The binder covers a largely helical surface of a Bacillota dUTPase, where glutamates, lysines and arginines surround small nonpolar patches. It is a 65-residue minibinder built around two helices.

Target sequence: MNINRLFDMQRALDLHIETEHQLTEENLFDRKILALLVELGELANETRCFKFWSQKPASEPAVILEEFVDGVHFILSLGIECGFGESAAIEPQEKGESLSHQFLNLYHLIDTFKASRTLEDFNVLLGAYISLAEMLGFSEEQIERAYVEKNEVNYERQRQGY

Starting binder sequence: NRSDENDETYRRMSARYFALMRELAATAERDGRDSEAYGEVAERIGRVDRARKRFKRRHGRPWDD

Structure prediction before any mutation:
């Protein structure tokens, strides 16, 4: 995965959004953290991994990938907010024992990163998120392609005011 | 049953949405974001995505089957 390409695309999108809404001088860190927490929950909903009361299968892979990519958007945006874009790296992480454990670990890592705002904790968070993609059966190529397509949709939504 | 019909409907809505996502990105590269072609795809994708998300919210409660 070409992480630098994704940071470049995300930087352009964030500038567009922030300029359109007159937010270029605002501290958006806490709101971006909250957005990522919400998005992680939406992704968990599509996997259905926590629904012990149901035997219904997870959503189709394309649906799950689309929600996964929304999380990529917010993680990259947080890295940009902290000034990490050129130094960021995917720090390899062990996979959780289950999808539910991986999601809980990700919530923990988001809180750890929020508290420290360090590059080290950002890279661990990014690595754990990519490990989740592997657990979900997505290749880095699938993620990159889906990100490019979703980035265009997100750009258009801002032009329309959505 | 009703749950299976809702899942199939959502799959159809999602497939349409994903096809439009690919077309929007392709149109942006081919014709530019200021083109009439881009505007037509953009309007369609907006309507399809709103309908898809509204359907999911109505039929995706936490304790639902």
């Amino acid at each position: 995965m070409n992480i630098n390409r994704l940071f470049d695309m995300q930087r352009a999108l964030d500038l567009h959004i922030e300029t359109e809404h007159q937010l270029t001088e605002e501290n958006l860190f806490d709101r971006k953290i909250l957005a990522l927490l919400v998005e992680l929950g939406e992704l968990a909903n599509e996997t259905r991994c926590f629904k012990f009361w149901s035997q219904k299968p997870a959503s189709e892979p394309a649906v799950i990938l689309e929600e996964f990519v929304d999380g990529v958007h917010f993680i990259l945006s947080l890295g940009i907010e902290c000034g990490f874009g050129e130094s960021a790296a995917i720090e390899p992480q062990e996979k959780g024992e289950s999808l539910s454990h991986q999601f809980l670990n990700l919530y923990h890592l988001i809180d750890t990163f929020k508290a420290s705002r360090t590059l080290e904790d950002f890279n661990v968070l990014l690595g754990a998120y990519i490990s989740l993609a592997e657990m979900l059966g997505f290749s880095e190529e699938q993620i990159e392609r889906a990100y490019v397509e979703k980035n265009e949709v997100n750009y258009e939504r801002q032009r329309q005011g959505y | 049953n009703r749950s299976d019909e809702n899942d199939e409907t959502y799959r159809r809505m999602s497939a349409r949405y994903f096809a439009l996502m690919r077309e929007l990105a392709a149109t942006a590269e081919r014709d530019g974001r200021d083109s009439e072609a881009y505007g037509e795809v953009a309007e369609r994708i907006g309507r399809v995505d709103r309908a898809r998300k509204r359907f999911k919210r109505r039929h995706g409660r936490p304790w639902d089957d």

Nothing here is measured experimentally; structures and binding effects alike are computational predictions. Each trial changes the running best, initially the starting binder.

## Trial 1

Does a variant with Ala28→Ile, Glu43→Thr and Asp65→Glu bind better or worse than the running best?

Prediction: Worse; binding drops. Beforehand, binder Ala28 and Glu43 only graze target Glu152 and Gln160, respectively, while the binder's terminal Asp65 makes a backbone hydrogen bond with target Lys56. The variant cannot be placed reliably, and no single change can be blamed. The starting design stays.

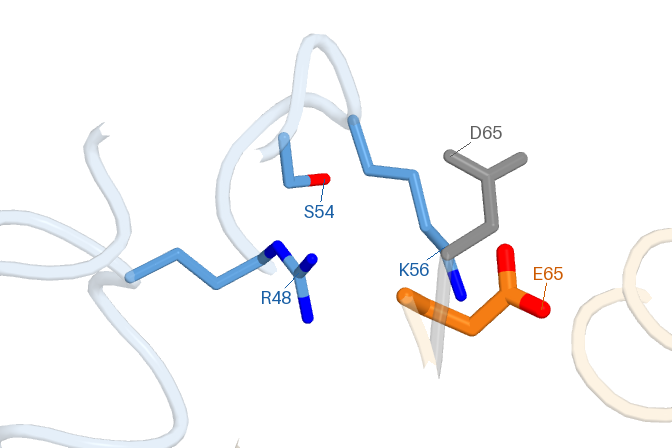
Asp65→Glu near target Arg48, Ser54 and Lys56, with the old side chain gray, the new one orange and target residues blue. Each close-up shows one of several predicted models, with close polar atoms joined by dashes; a bond that most other predictions lack is treated as absent in the text.

## Trial 2

Does Lys53→Asp hurt binding?

Prediction: No, it helps. This second-helix position gives up its salt bridge to target Glu67 and finds no steady partner. Elsewhere, binder Ala42 gains a backbone hydrogen bond with target Gln160, and binder Arg61 pairs with target Glu46, while binder Tyr17, Trp63 and Asp65 lose contacts. The benefit may lie in this rearrangement. Asp53 is kept.

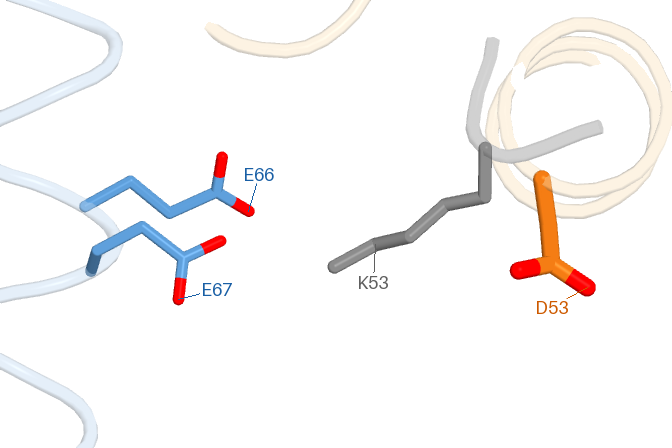
Lys53→Asp beside target Glu66 and Glu67.

## Trial 3

Does Ala28→Arg leave affinity intact?

Prediction: Affinity actually increases. On the first helix, alanine now rests against target Glu152. Arginine keeps that contact and adds a salt bridge, which plausibly outweighs the contacts lost between binder Ala25 and target Glu149 and between binder Arg61 and target Glu46. Arg28 is carried forward.

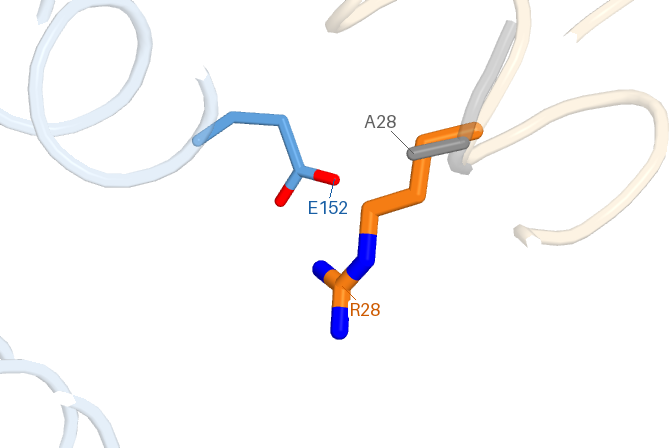
Ala28→Arg beside target Glu152.

## Trial 4

Does Phe18→Leu leave binding better or worse than in the running best?

Prediction: Worse. Both side chains reach from the first helix to target Ala62, Val63 and Glu66, and binder Tyr17 even gains contact with that glutamate. The contacts alone do not explain the drop, though a broad ring may cover the patch better. Phe18 stays.

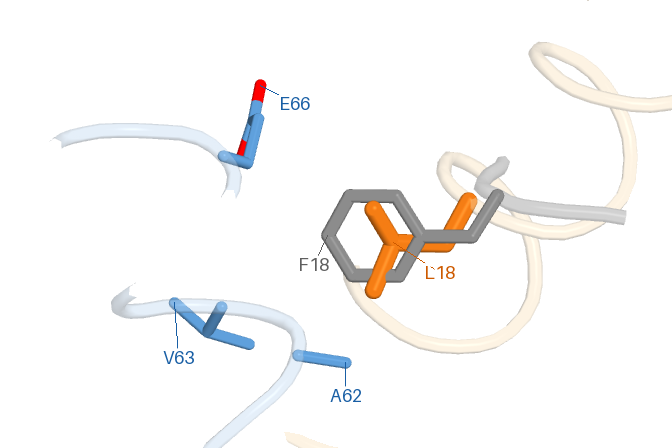
Phe18→Leu with target Ala62, Val63 and Glu66.

## Trial 5

Should Asp49→Ser go into an affinity-maturation round?

Prediction: No; it seems to undermine binding severely. Asp49, on the binder's second helix, forms a salt bridge with target Arg157 and both touches and hydrogen-bonds to target Tyr162. The variant has no dependable bound structure. Serine is uncharged, and in this design nothing may make up for the lost pairing. Asp49 stays.

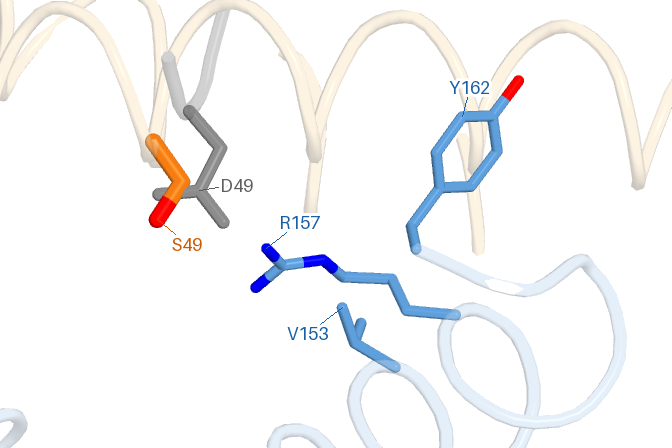
Asp49→Ser with target Val153, Arg157 and Tyr162.

## Trial 6

How does Ala25→Trp affect the thermodynamic favorability of binding?

Prediction: It goes up. Alanine on the first helix hardly reaches target Glu149, whereas tryptophan lies across target Met9, Val148, Glu149 and Glu152. Its large ring probably buries nonpolar surface, including the glutamates' carbon stems. Binder Tyr17 also meets target Val153, and binder Arg61 regains target Glu46. Trp25 is kept.

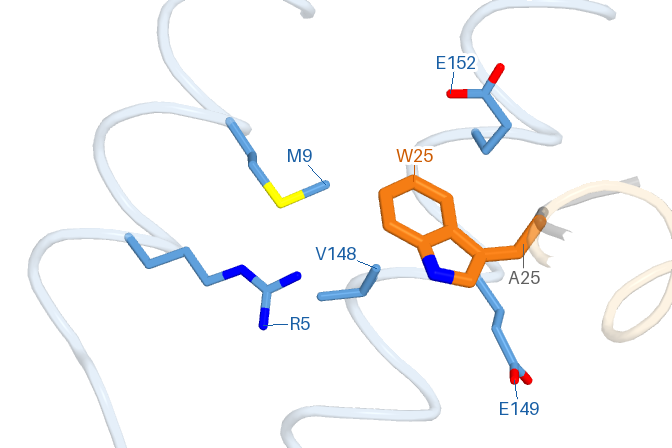
Ala25→Trp among target Arg5, Met9, Val148, Glu149 and Glu152.

## Trial 7

If you ordered the Asp49→Trp variant, would it bind better or worse than the running best?

Prediction: Far worse. Aspartate's links to target Arg157 and Tyr162 give way to a complex that cannot be modelled with confidence. Tryptophan removes the charge and may also crowd the site. The change is dropped.

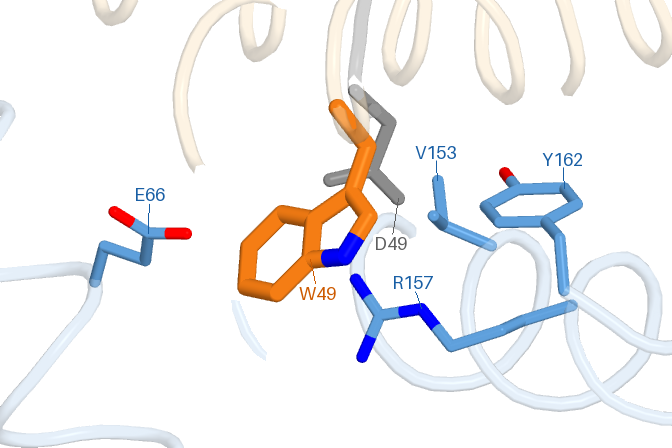
Asp49→Trp laid onto the earlier design's pose, with target Glu66, Val153, Arg157 and Tyr162.

## Trial 8

Do Phe18→Gly, Arg28→Gln and Asp49→Glu together hurt binding?

Prediction: Yes, badly. The changes remove the ring against target Ala62, Val63 and Glu66, neutralize a partner of target Glu152, and lengthen the acid facing target Arg157. Any of these could matter, and no reliable bound arrangement emerges. None is kept.

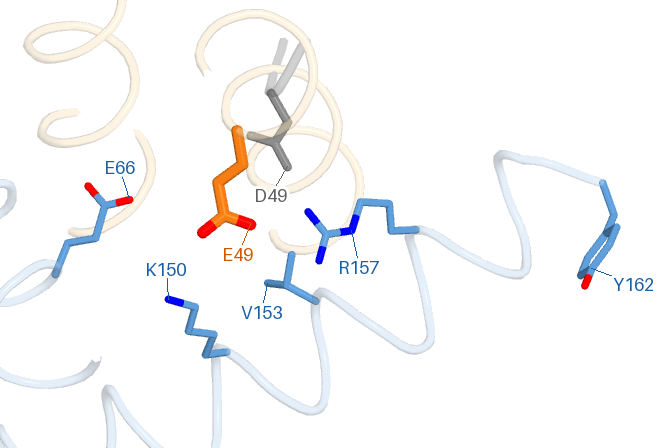
Asp49→Glu with target Glu66, Lys150, Val153, Arg157 and Tyr162.

## Trial 9

Does Arg16→Glu leave affinity intact?

Prediction: Yes, affinity is essentially intact. Neither side chain at this first-helix position steadily touches the target, which probably explains why even a charge reversal is tolerated. The running best keeps Arg16.

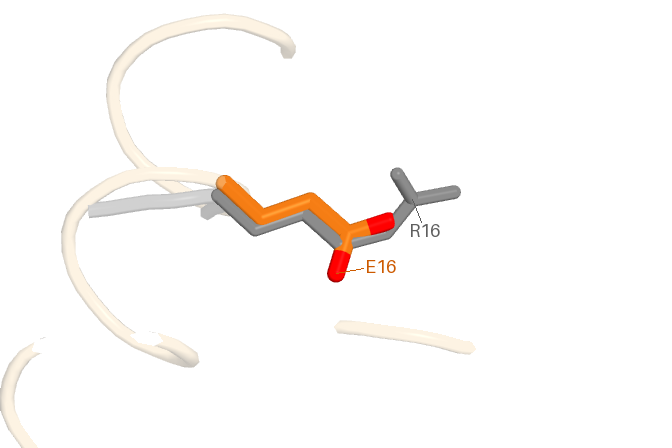
Arg16→Glu, with no target residue close enough to draw.

## Trial 10

Does Gly60→Met leave binding better or worse than in the running best?

Prediction: Worse. Neither residue at this loop position holds on to the target, yet binder Tyr17 loses target Val153 and binder Arg61 loses its salt bridge to target Glu46. Glycine may permit a backbone turn that methionine resists. Gly60 stays.

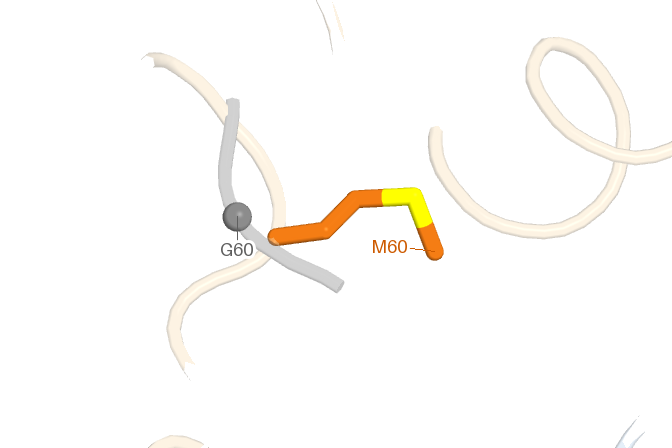
Gly60→Met, with no target residue within drawing range.

## Trial 11

Should Asn1→Ser go into an affinity-maturation round?

Prediction: Optional; binding seems unaffected. The binder's first residue has no lasting target contact in either form, so this polar swap probably has little to disturb. It is not carried forward.

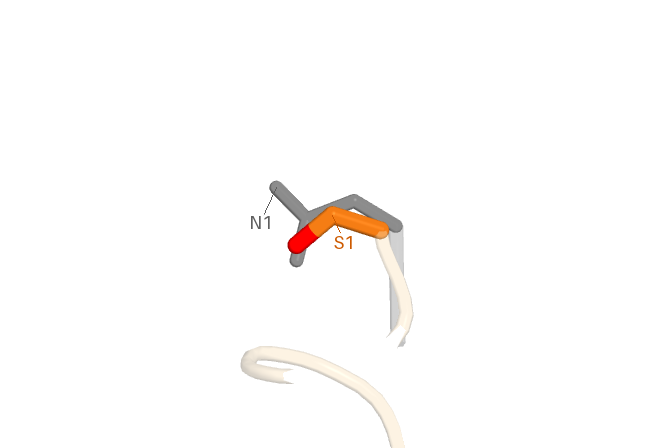
Asn1→Ser, with no target residue near enough to show.

## Trial 12

How does Phe18→Leu affect the favorability of binding now that the binder carries Trp25?

Prediction: It goes down sharply. Phenylalanine covers target Ala62, Val63 and Glu66, and this time the leucine variant cannot be positioned reliably. The ring again seems important, although the contacts do not explain the larger penalty. Phe18 stays.

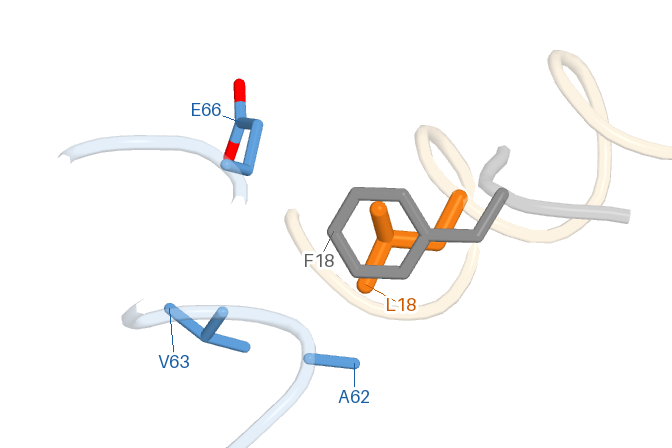
Phe18→Leu beside target Ala62, Val63 and Glu66.

## Trial 13

Would an order for the Tyr38→Phe variant bring better or worse binding than the running best?

Prediction: Much worse. Tyr38, on the binder's second helix, lies against target Glu152 and Glu156 and hydrogen-bonds to them. Phenylalanine lacks only the hydroxyl, yet yields no trustworthy complex, suggesting that this group anchors the ring among the acids. Tyr38 stays.

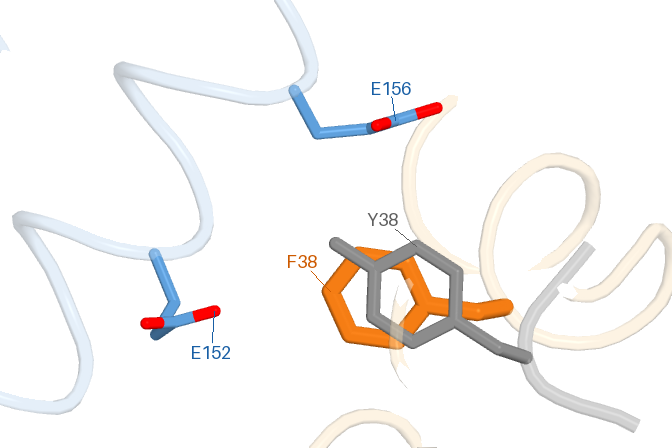
Tyr38→Phe with target Glu152 and Glu156.

## Trial 14

Does Trp25→Val hurt binding?

Prediction: Yes, it hurts. Valine still touches target Glu149 and Glu152 but no longer reaches target Met9 or Val148, and binder Tyr17 loses target Val153. As with alanine, the side chain seems too short to cover the nonpolar patch. Trp25 stays.

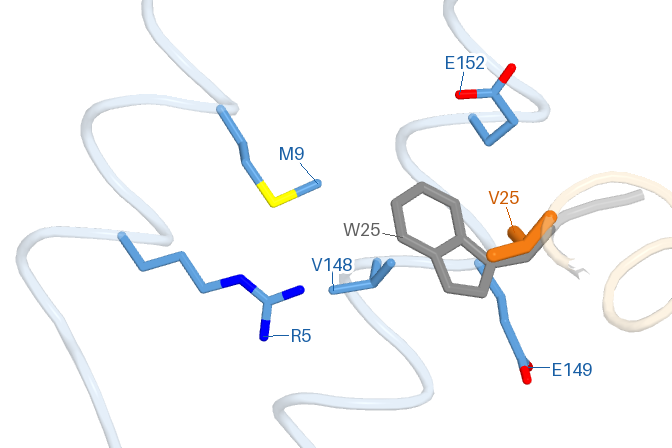
Trp25→Val among target Arg5, Met9, Val148, Glu149 and Glu152.

## Trial 15

Do Met21→Ala, Ile45→Leu and Asp49→Ser together leave affinity intact?

Prediction: Affinity in fact increases. On the first helix, methionine contacts target Glu149, Lys150 and Val153, while alanine only brushes the glutamate and valine. On the second, leucine preserves isoleucine's contact with target Val153. Serine still touches target Tyr162 but loses aspartate's hydrogen bond and salt bridge, and binder Trp25 loses target Glu149.

Binder Asp53, however, now pairs with target Arg157. That handover may explain why serine is tolerated here despite its cost alone in trial 5. No single change can take the credit, and all three are kept.

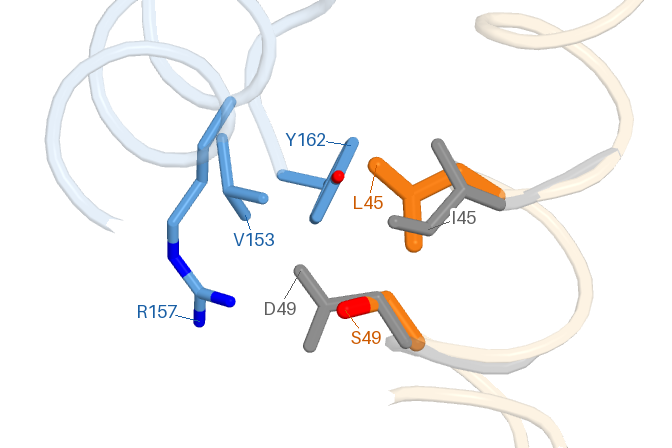
Asp49→Ser and Ile45→Leu with target Val153, Arg157 and Tyr162.

## Trial 16

Does Ala21→Ile leave binding better or worse than in the running best?

Prediction: Worse. Isoleucine presses more fully on target Glu149 and Val153, but its neighbors rearrange. Binder Tyr17 moves from target Val153 to Glu66, binder Trp25 trades target Met9 for Glu149, and binder Arg22 loses that glutamate. The branched side chain may disturb the surrounding fit. Ala21 stays.

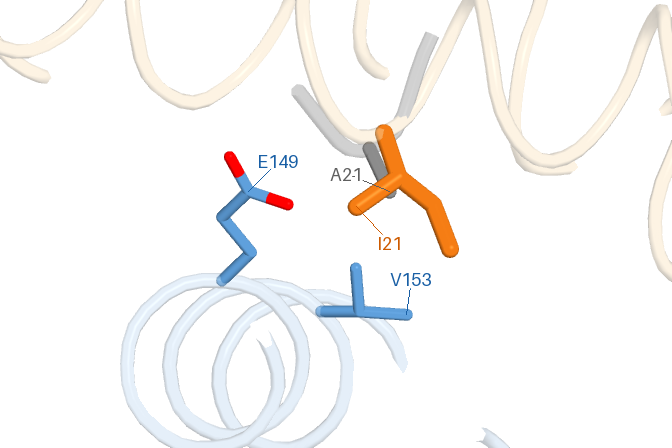
Ala21→Ile beside target Glu149 and Val153.

## Trial 17

Should Arg50→Trp go into an affinity-maturation round?

Prediction: No; it seems to weaken binding. Arginine on the second helix leans on target Tyr162, whereas tryptophan finds no steady partner, perhaps because its rigid ring cannot follow the same path. Binder Trp63 also loses a backbone hydrogen bond with target Lys51. Arg50 stays.

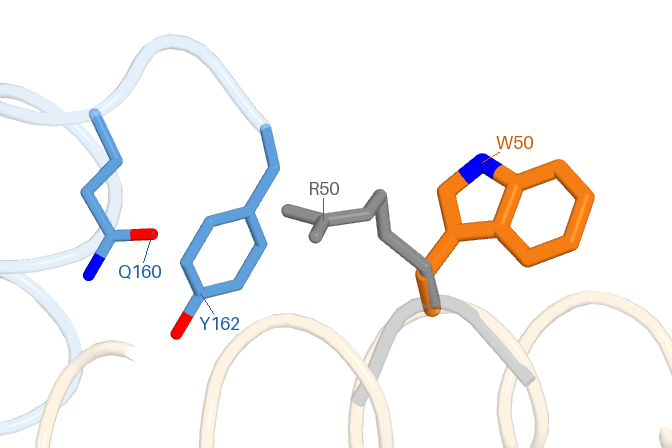
Arg50→Trp near target Gln160 and Tyr162.

## Trial 18

How do Tyr17→Arg, Arg22→Asp and Trp63→Leu affect the thermodynamic favorability of binding?

Prediction: It goes down steeply. Binder position 17 exchanges contact with target Val153 for salt bridges to target Glu66 and Glu149. Binder position 22, also on the first helix, leaves target Glu149 and merely skims target Arg145. In the binder's tail, Leu63 keeps the backbone hydrogen bond with target Lys51 and also engages target Arg48.

The whole binder shifts, and despite further new contacts, its Arg11, Phe18 and Leu24 lose their packing against target Glu60, Glu66 and Val153, respectively. The displacement may cost more than the new pairings return, though no one change is isolated. All are dropped.

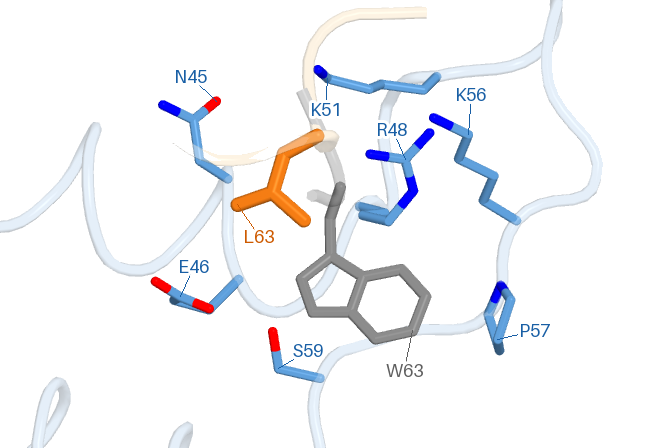
Trp63→Leu near target residues including Glu46, Arg48, Lys51 and Lys56.

## What the target wants

The overall best design comes from trial 15 and is predicted to bind far better than the start, with a confidently modelled interface. It carries Met21→Ala, Ala25→Trp, Ala28→Arg, Ile45→Leu, Asp49→Ser and Lys53→Asp.

Final binder sequence: NRSDENDETYRRMSARYFALARELWATRERDGRDSEAYGEVAERLGRVSRARDRFKRRHGRPWDD

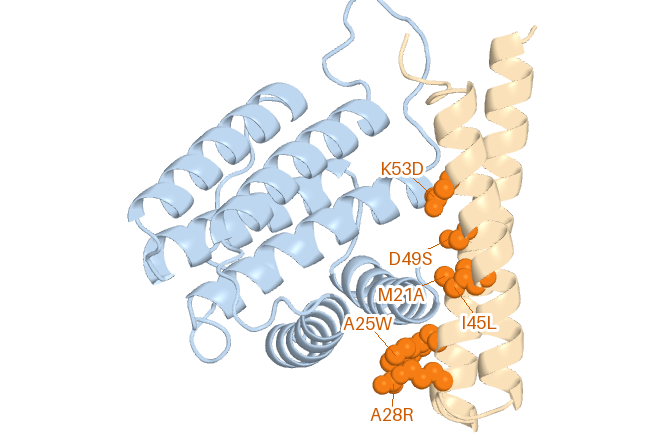
The final complex, with the target pale blue, the binder pale orange and side chains that differ from the start as orange spheres.

The predictions favor broad aromatic side chains on the binder's first helix: Phe18 over target Ala62 and Val63, and Trp25 reaching target Met9 and Val148. They favor a positive charge at binder position 28 facing target Glu152, and tyrosine's hydroxyl at binder position 38 between target Glu152 and Glu156. Target Arg157 appears to need an acidic partner, supplied by binder Asp49 or, alongside Ala21, Leu45 and Ser49, by binder Asp53. Target Val153 is covered by the binder's Tyr17, Leu24 and Leu45.

In the binder, the predictions disfavor shrinking Phe18 or Trp25, removing the Tyr38 hydroxyl, and replacing Asp49 with nothing to compensate. They also disfavor isoleucine for Ala21, tryptophan for Arg50 and methionine for Gly60, suggesting that extra bulk pays only where it reaches suitable surface without disturbing existing contacts.